This target is a response regulator from Methylobacterium, and the sequence below may be only one domain of it. Response regulators are the receiving half of bacterial two-component signalling systems. The binder is a nanobody, numbered sequentially along the chain.

Target sequence: MTGRVDEPVGHPFGFVLSEDEDQRERICRSLSSEGFDVLAFLDVGSAQAWLDEETPEVAIVDGAAGSGFEIVAEIIEARGVRMMSIA

The site is mostly helical and has a mixed character. V44, I71 and I75 offer a greasy centre, with Q48 and D52 to one side. E70 and E74 make part of the surface acidic, A78 and R79 lie further along, and a small loop (G66, S67, G68) completes the patch.

In the starting design, F37 packed on the target's V44 and I71, and F47 covered the glycine-rich loop. CDR2 supplied V50 against E70, a salt bridge from R52 to E74, and D59, which hydrogen-bonded to the backbone of G66 but sat near the like-charged E70. In CDR3, V99 packed on I71 and I75, Y106 met R79, A107 touched I75, and L109 covered Q48 and I71. W111 hydrogen-bonded to Q48. The backbones of A107 and L109 also hydrogen-bonded to R79 and Q48.

Every effect on binding reported here was computed from modelled interfaces; nothing was measured at the bench.

Starting design: QVQLVESGGGLVQAGGSLRLSCAASGRTSGILAAGWFRQAPGKEREFVAVVRWSSGSTDYAHSVKGRFTISRDNAKNTVYLQMNSLKPEDTAVYYCAVVVVGDPSYAKLYWGQGTQVTVSS

In silico complex, binder last:
């Protein structure tokens, strides 16, 4: 943290949207190990509420067909956020 | 800075059809996607359908696939939901949702006020 005395320098945010608990936990551990402050969500409403206030540095949107998660992915991509894939 | 006006809701018997419309106005040059969500009393808002604005590609909740069709008219900045073979379980307030890229390049999701759809058995 190079700016400790003047302004806090936070860690970059990692954003995860997934309905699958095991996947969500695995992704969170991976991103945390890379230094991200990870925010994880399971639905569009909670994800949107956070995105209204913040923009992540990196995002993973893991949604099956019929989940509607692509409406969130559109926001993230349009803000220029790096969208990562999961295997 | 985007206003959404829904119309087309109402009361219909099971097996019937309704067509919802949602017209977007204001700063609409950056629409990326539009969709419909619904909320029944005592339940959380759930996804119904989405269309990507440029490609026209669509996706649907499993409960409505084959019965509902989302479409859009780029010239009118309007998204539609054709609802066929309606069931009492489709009773809800239907909300239009639109993703618009703003200035400076800050995409945001906007919601309409909702239109009631009631399907009687």
């Amino acid at each position: 943290m190079t700016g400790r005395v003047d302004e806090p320098v936070g860690h970059p945010f990692g954003f995860v949207l997934s309905e699958d608990e095991d996947q969500r936990e695995r992704i969170c551990r991976s991103l945390s190990s890379e230094g991200f402050d990870v925010l994880a969500f399971l639905d569009v409403g909670s994800a949107q509420a956070w995105l209204d206030e913040e923009t992540p540095e990196v995002a993973i949107v893991d949604g099956a067909a019929g989940s509607g998660f692509e409406i969130v992915a559109e926001i993230i991509e349009a803000r220029g956020v790096r969208m990562m894939s999961i295997a | 800075q985007v206003q959404l006006v829904e119309s087309g809701g109402g009361l219909v018997q099971a097996g019937g059809s309704l067509r919802l419309s949602c017209a977007a106005s204001g700063r609409t040059s950056g629409i990326l996607a539009a969709g419909w969500f619904r909320q029944a009393p005592g339940k959380e808002r759930e996804f119904v359908a989405v269309v990507r604005w440029s490609s026209g590609s669509t996706d649907y909740a499993h409960s409505v696939k084959g019965r509902f069709t989302i479409s859009r008219d780029n010239a009118k900045n309007t998204v539609y939901l054709q609802m066929n073979s309606l069931k009492p379980e489709d009773t809800a307030v239907y909300y239009c949702a639109v993703v618009v890229v703003g200035d400076p390049s800050y995409a945001k999701l906007y919601w309409g006020q909702g239109t009631q759809v009631t399907v009687s058995s």

## Round 1: D59→Q and L109→I

This pair was expected to hurt badly, so the running best remained the starting design. Before the change, the binder's D59 reached the G66 backbone and packed on A65, while L109 packed on Q48 and I71. With both mutations in place, the model no longer settled on a reliable docking arrangement, so there were no new contacts to compare. Both swaps are chemically modest, and the pair can't show which one did the damage.

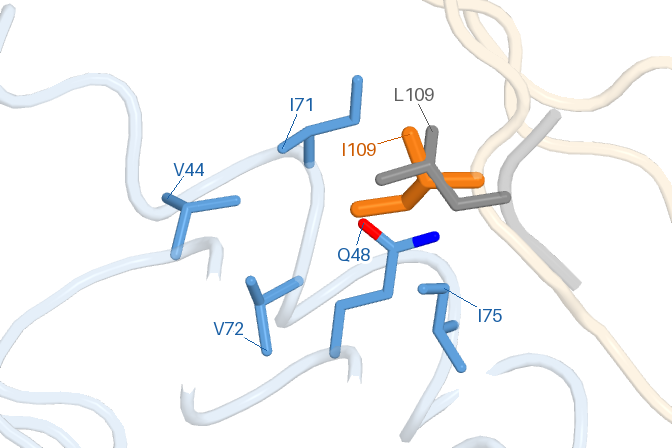
L109→I, with the old side chain in gray, the new one in orange and target residues including Q48, I71 and I75 in blue. These views use one predicted model apiece and draw its polar contacts as dashes; the text follows the consensus of the predictions, so the two can differ.

## Round 2: D59→N

On its own, this mutation was expected to make little difference, and the running best was kept. D59 had bonded to the G66 backbone while sitting close to E70, another acid. N59 hydrogen-bonded to E70 instead, but the contact between the binder's V50 and E70 disappeared. Removing a negative charge beside E70 is sensible chemistry; the lost contacts may have offset the gain.

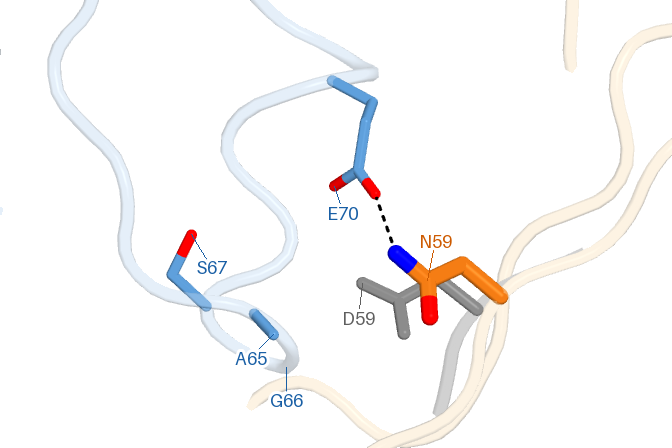
D59→N beside the target's A65, G66, S67 and E70.

## Round 3: V50→H, Y106→E, A107→W and L109→S

Together these four were expected to hurt badly, and none was carried forward. They replaced V50 at E70, Y106 at R79, A107 at I75 and L109 at Q48 and I71. An acid facing R79 looks attractive on charge alone, yet the model lost its confident placement of the binder. The set also put a bulky ring where a small alanine had been and a polar serine where a greasy leucine had been. Either could plausibly do harm, but this round can't separate them.

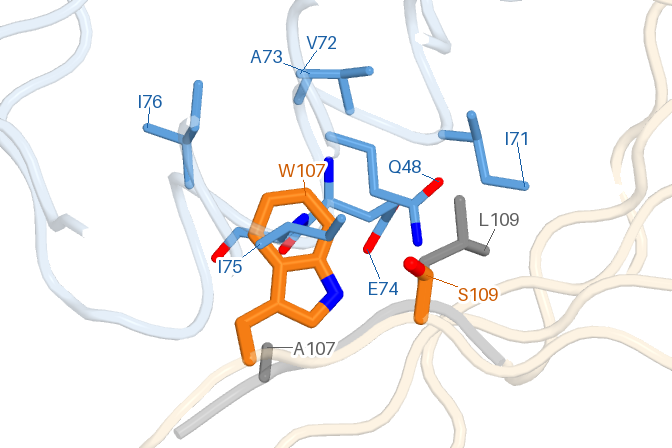
A107→W and L109→S laid onto the earlier design's pose, near the target's Q48, I71, E74 and I75.

## Round 4: D59→K and V99→M

The prediction was again a large loss, so the running best stood. K59 would have placed a positive charge near the acidic E70, and M99 would have kept a nonpolar side chain near I71 and I75, where V99 had packed. Both sound reasonable on paper, but no dependable interface came out of the model. The contacts can't say which mutation was responsible.

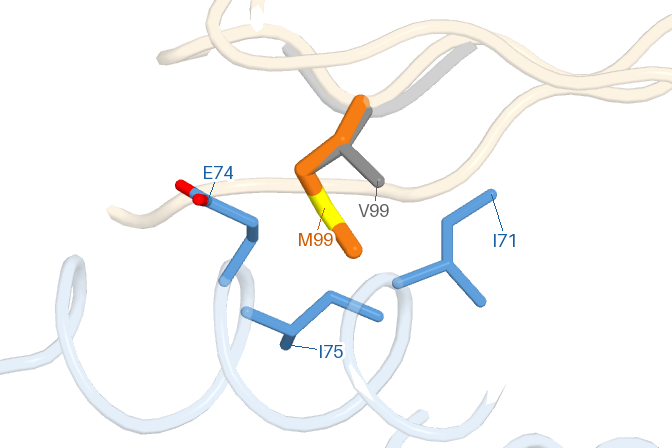
V99→M laid onto the earlier design's pose, near the target's I71, E74 and I75.

## Round 5: A107→E and L109→Y

This pair was expected to hurt badly and was dropped. A107 had been a small residue against I75, and L109 a nonpolar one over I71 and Q48. The replacements brought a charge to the first position and a larger, partly polar ring to the second. The binder's placement became unreliable, and a poor match to the greasy isoleucines is a plausible reason, though the blame can't be divided.

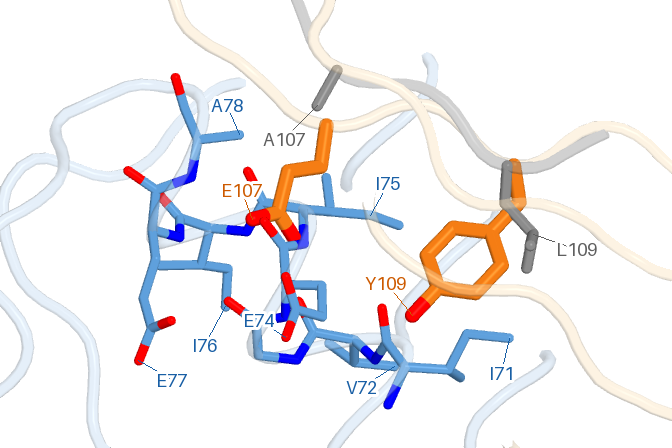
A107→E and L109→Y laid onto the earlier design's pose, near the target's I71, E74, I75 and A78.

## Round 6: A107→L

This single mutation was expected to hurt badly, and the running best did not change. A107 packed on I75 while its backbone hydrogen-bonded to R79. Leucine is just as greasy, so polarity is not the issue; its extra size probably is. With L107 the modelled complex lost its well-defined arrangement, which suggests there is little spare room here.

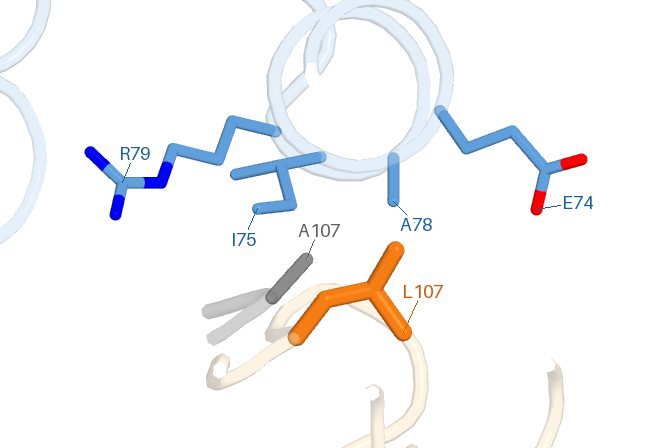
A107→L near the target's E74, I75, A78 and R79.

## Round 7: L109→D

Also tested alone, this one was expected to hurt badly, so L109 stayed. The leucine side chain had packed on Q48 and I71, and its backbone had bonded to Q48. Aspartate put a negative charge beside a nonpolar surface, which likely explains why no trustworthy interface survived.

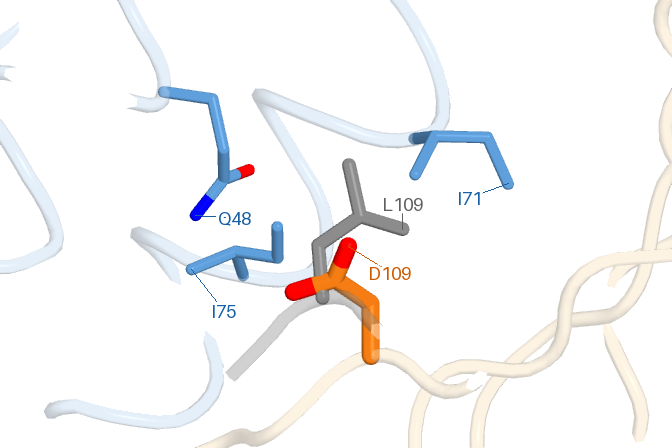
L109→D near the target's Q48, I71 and I75.

## Round 8: V99→I

This mutation was expected to hurt, though less severely than the one before it, and V99 was retained. V99 packed on I71 and I75, and I99 packed on exactly the same pair. The listed contacts therefore don't explain the drop.

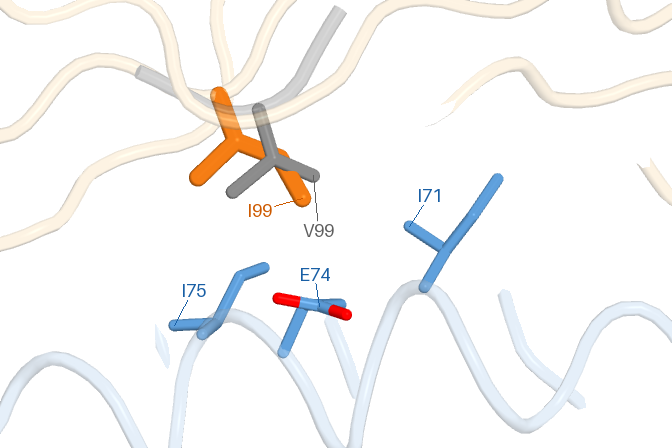
V99→I near the target's I71, E74 and I75.

## Round 9: A33→R, D59→Q, Y106→W and K108→N

The four together were expected to hurt badly, and the running best was untouched. A33 had only grazed E74, and K108 had only grazed D52. D59 and Y106 had made fuller contacts, at the G66 loop and R79 respectively. An arginine near E74 looks like a good charge match, but the combination left the model without a reliable pose. With so much changed at once, no single cause can be named.

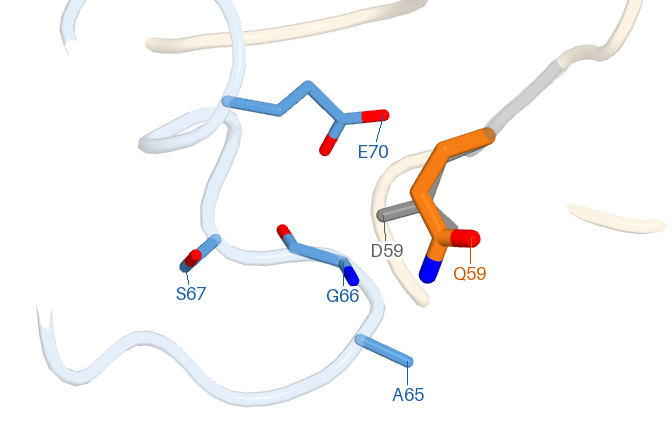
D59→Q laid onto the earlier design's pose, near the target's A65, G66, S67 and E70.

## Round 10: V50→K

Alone, this mutation was expected to hurt badly, so V50 stayed. Since V50 packed on E70, a lysine might seem an obvious way to gain a salt bridge. Instead, the confident interface vanished. The likely reason is that this position is too nonpolar in its surroundings to accept a charge, even with an acid nearby.

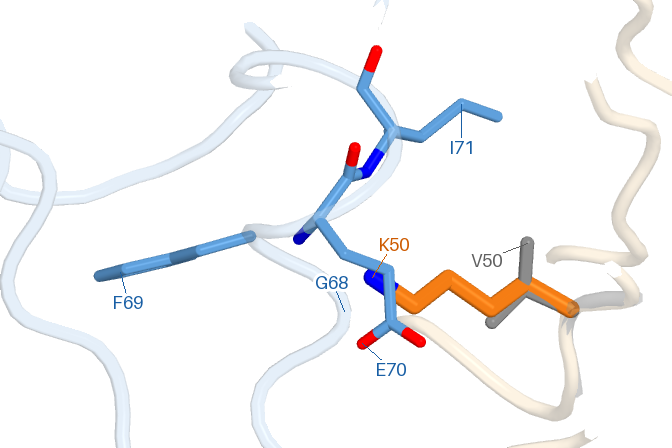
V50→K laid onto the earlier design's pose, near the target's G68, F69, E70 and I71.

## Round 11: V50→L

This mutation was expected to help, and L50 joined the running best. Both valine and leucine packed on E70, so the contact list barely moved. The larger nonpolar side chain probably fills the space a little better while avoiding the charge that lysine brought.

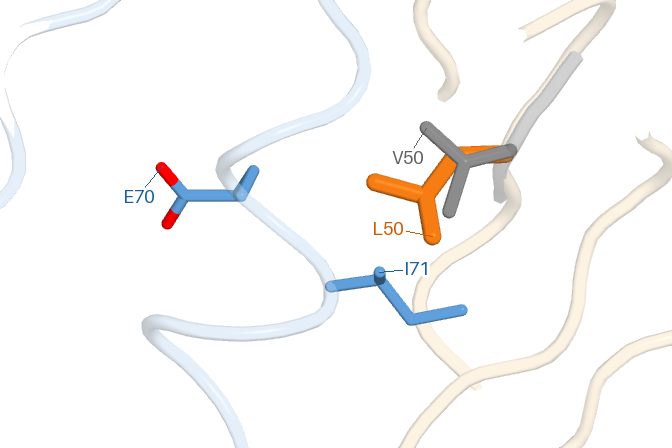
V50→L near the target's E70 and I71.

## Round 12: L32→Y and S57→G

The pair was expected to help, and both mutations were carried forward. L32 had only brushed E74 and A78, whereas Y32 packed on both. S57 had no steady contact with the target, and neither did G57. Elsewhere, R52 now packed on E74, D59 on E70 and L109 on I75, while F37 lost V44 and D59 lost its bond to the G66 backbone. The larger aromatic side chain at position 32 is a plausible contributor, but G57 was never tested separately.

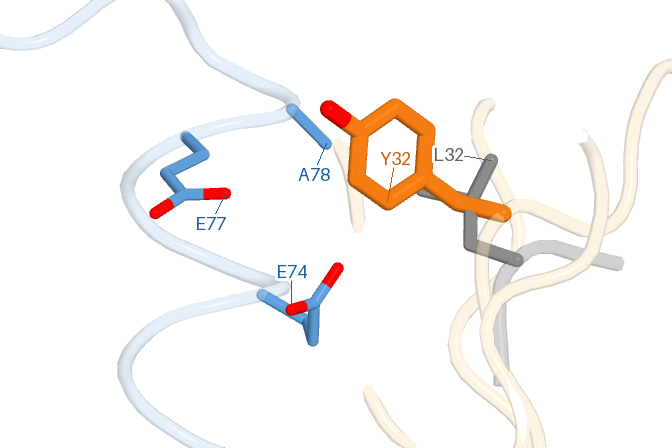
L32→Y near the target's E74, E77 and A78.

## Round 13: L50→K

This was expected to hurt badly, and L50 was kept. In the running best, L50 packed on both E70 and I71. Lysine once more left no reliable docking arrangement, just as it had when it replaced valine. The repeat supports the idea that a charge is out of place here.

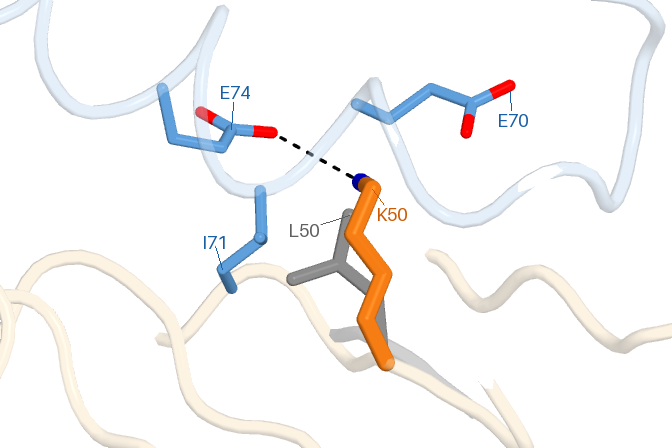
L50→K near the target's E70, I71 and E74.

## Round 14: D59→R

This mutation was expected to hurt, so D59 stayed for the time being. The aspartate had packed on E70 despite the like charge. R59 turned that clash into a salt bridge with E70, F37 picked up G68, and R52 formed a salt bridge with E77. On paper that is a better set of contacts, so they don't account for the result. A new salt bridge on a surface does not guarantee a predicted gain.

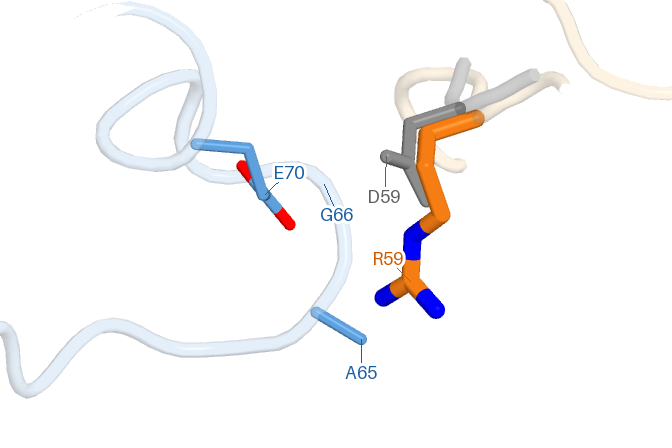
D59→R near the target's A65, G66 and E70.

## Round 15: D59→I, V100→A, V101→R and Y106→L

As a group these were expected to help, and all four entered the running best. I59 still packed on E70 but without the like charge, and L106 still packed on R79. Position 100 had no steady contact before or after, and position 101 gave up a slight touch on A78. Y32 lost its packing on E74. Losing the acid beside E70 may have contributed, but the four were not separated.

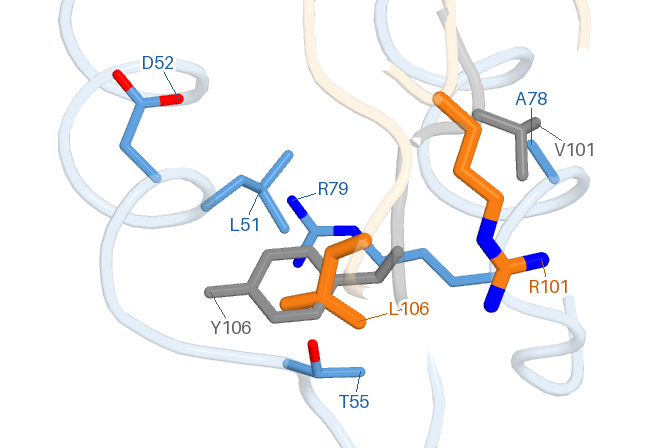
Y106→L and V101→R near the target's L51, D52, T55, A78 and R79.

## Round 16: Y32→L, I59→D, R101→V and L106→Y

This set was expected to hurt, and the running best held. It put the starting residues back at four positions while leaving L50, G57 and A100 in place. L32 only grazed E74 and A78, where Y32 had packed on A78. D59 regained A65 and the G66 backbone, but also its like-charge closeness to E70. Y106 still packed on R79, and position 101 still made no steady contact. F37 regained V44, while R52 lost its packing on E74 and L109 lost I75. The weaker nonpolar contacts may explain the drop, though no single reversal can be blamed.

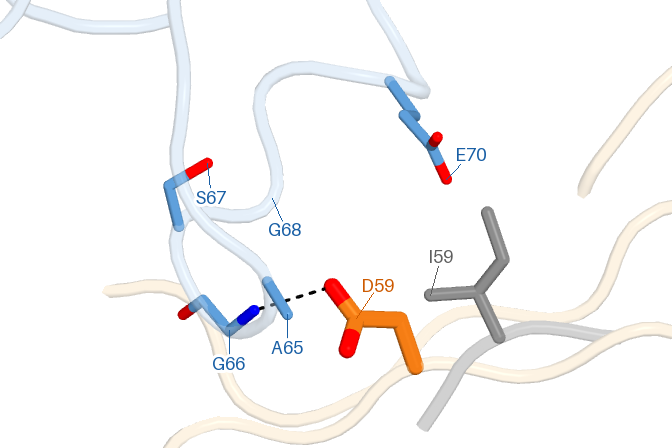
I59→D near the target's A65, G66, S67, G68 and E70.

## The final design

The best design overall was the one from round 15, carrying L32→Y, V50→L, S57→G, D59→I, V100→A, V101→R and Y106→L. Compared with the start, it is expected to bind far better, and its modelled interface is confident.

Final design: QVQLVESGGGLVQAGGSLRLSCAASGRTSGIYAAGWFRQAPGKEREFVALVRWSSGGTIYAHSVKGRFTISRDNAKNTVYLQMNSLKPEDTAVYYCAVVARGDPSLAKLYWGQGTQVTVSS

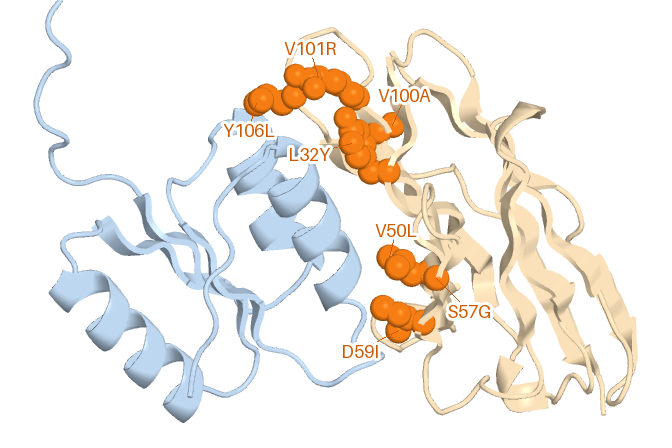
The whole final complex, with the target in pale blue, the binder in pale orange and the side chains that differ from the start as orange spheres.

## What this target wants from a binder

The predictions favor a nonpolar core over I71 and I75, framed by a few polar contacts. Position 50 has the clearest lesson: leucine was preferred to valine, and lysine failed in both backgrounds despite E70 nearby. Position 107 should stay small, since leucine alone was enough to lose the interface. Position 109 favors leucine; aspartate failed alone, while isoleucine, serine and tyrosine failed only in company, so the case against them is weaker. At position 99, valine is the safe choice, as even isoleucine was predicted to be worse.

Other positions call for more caution. Position 59 accepted asparagine with little change, did worse with arginine, and carried isoleucine in the best design, where its own share is unknown. Tyrosine at 32 and leucine at 106 also belong to favored combinations, facing A78 and R79, but neither was isolated. R52, with its salt bridge to E74, and the framework residues F37, F47 and W111 were never mutated, so keeping them is prudent rather than proven.

What to avoid is charge or polarity in the greasy centre, extra bulk at 107, and the assumption that a positive side chain will pay off wherever the target shows a glutamate.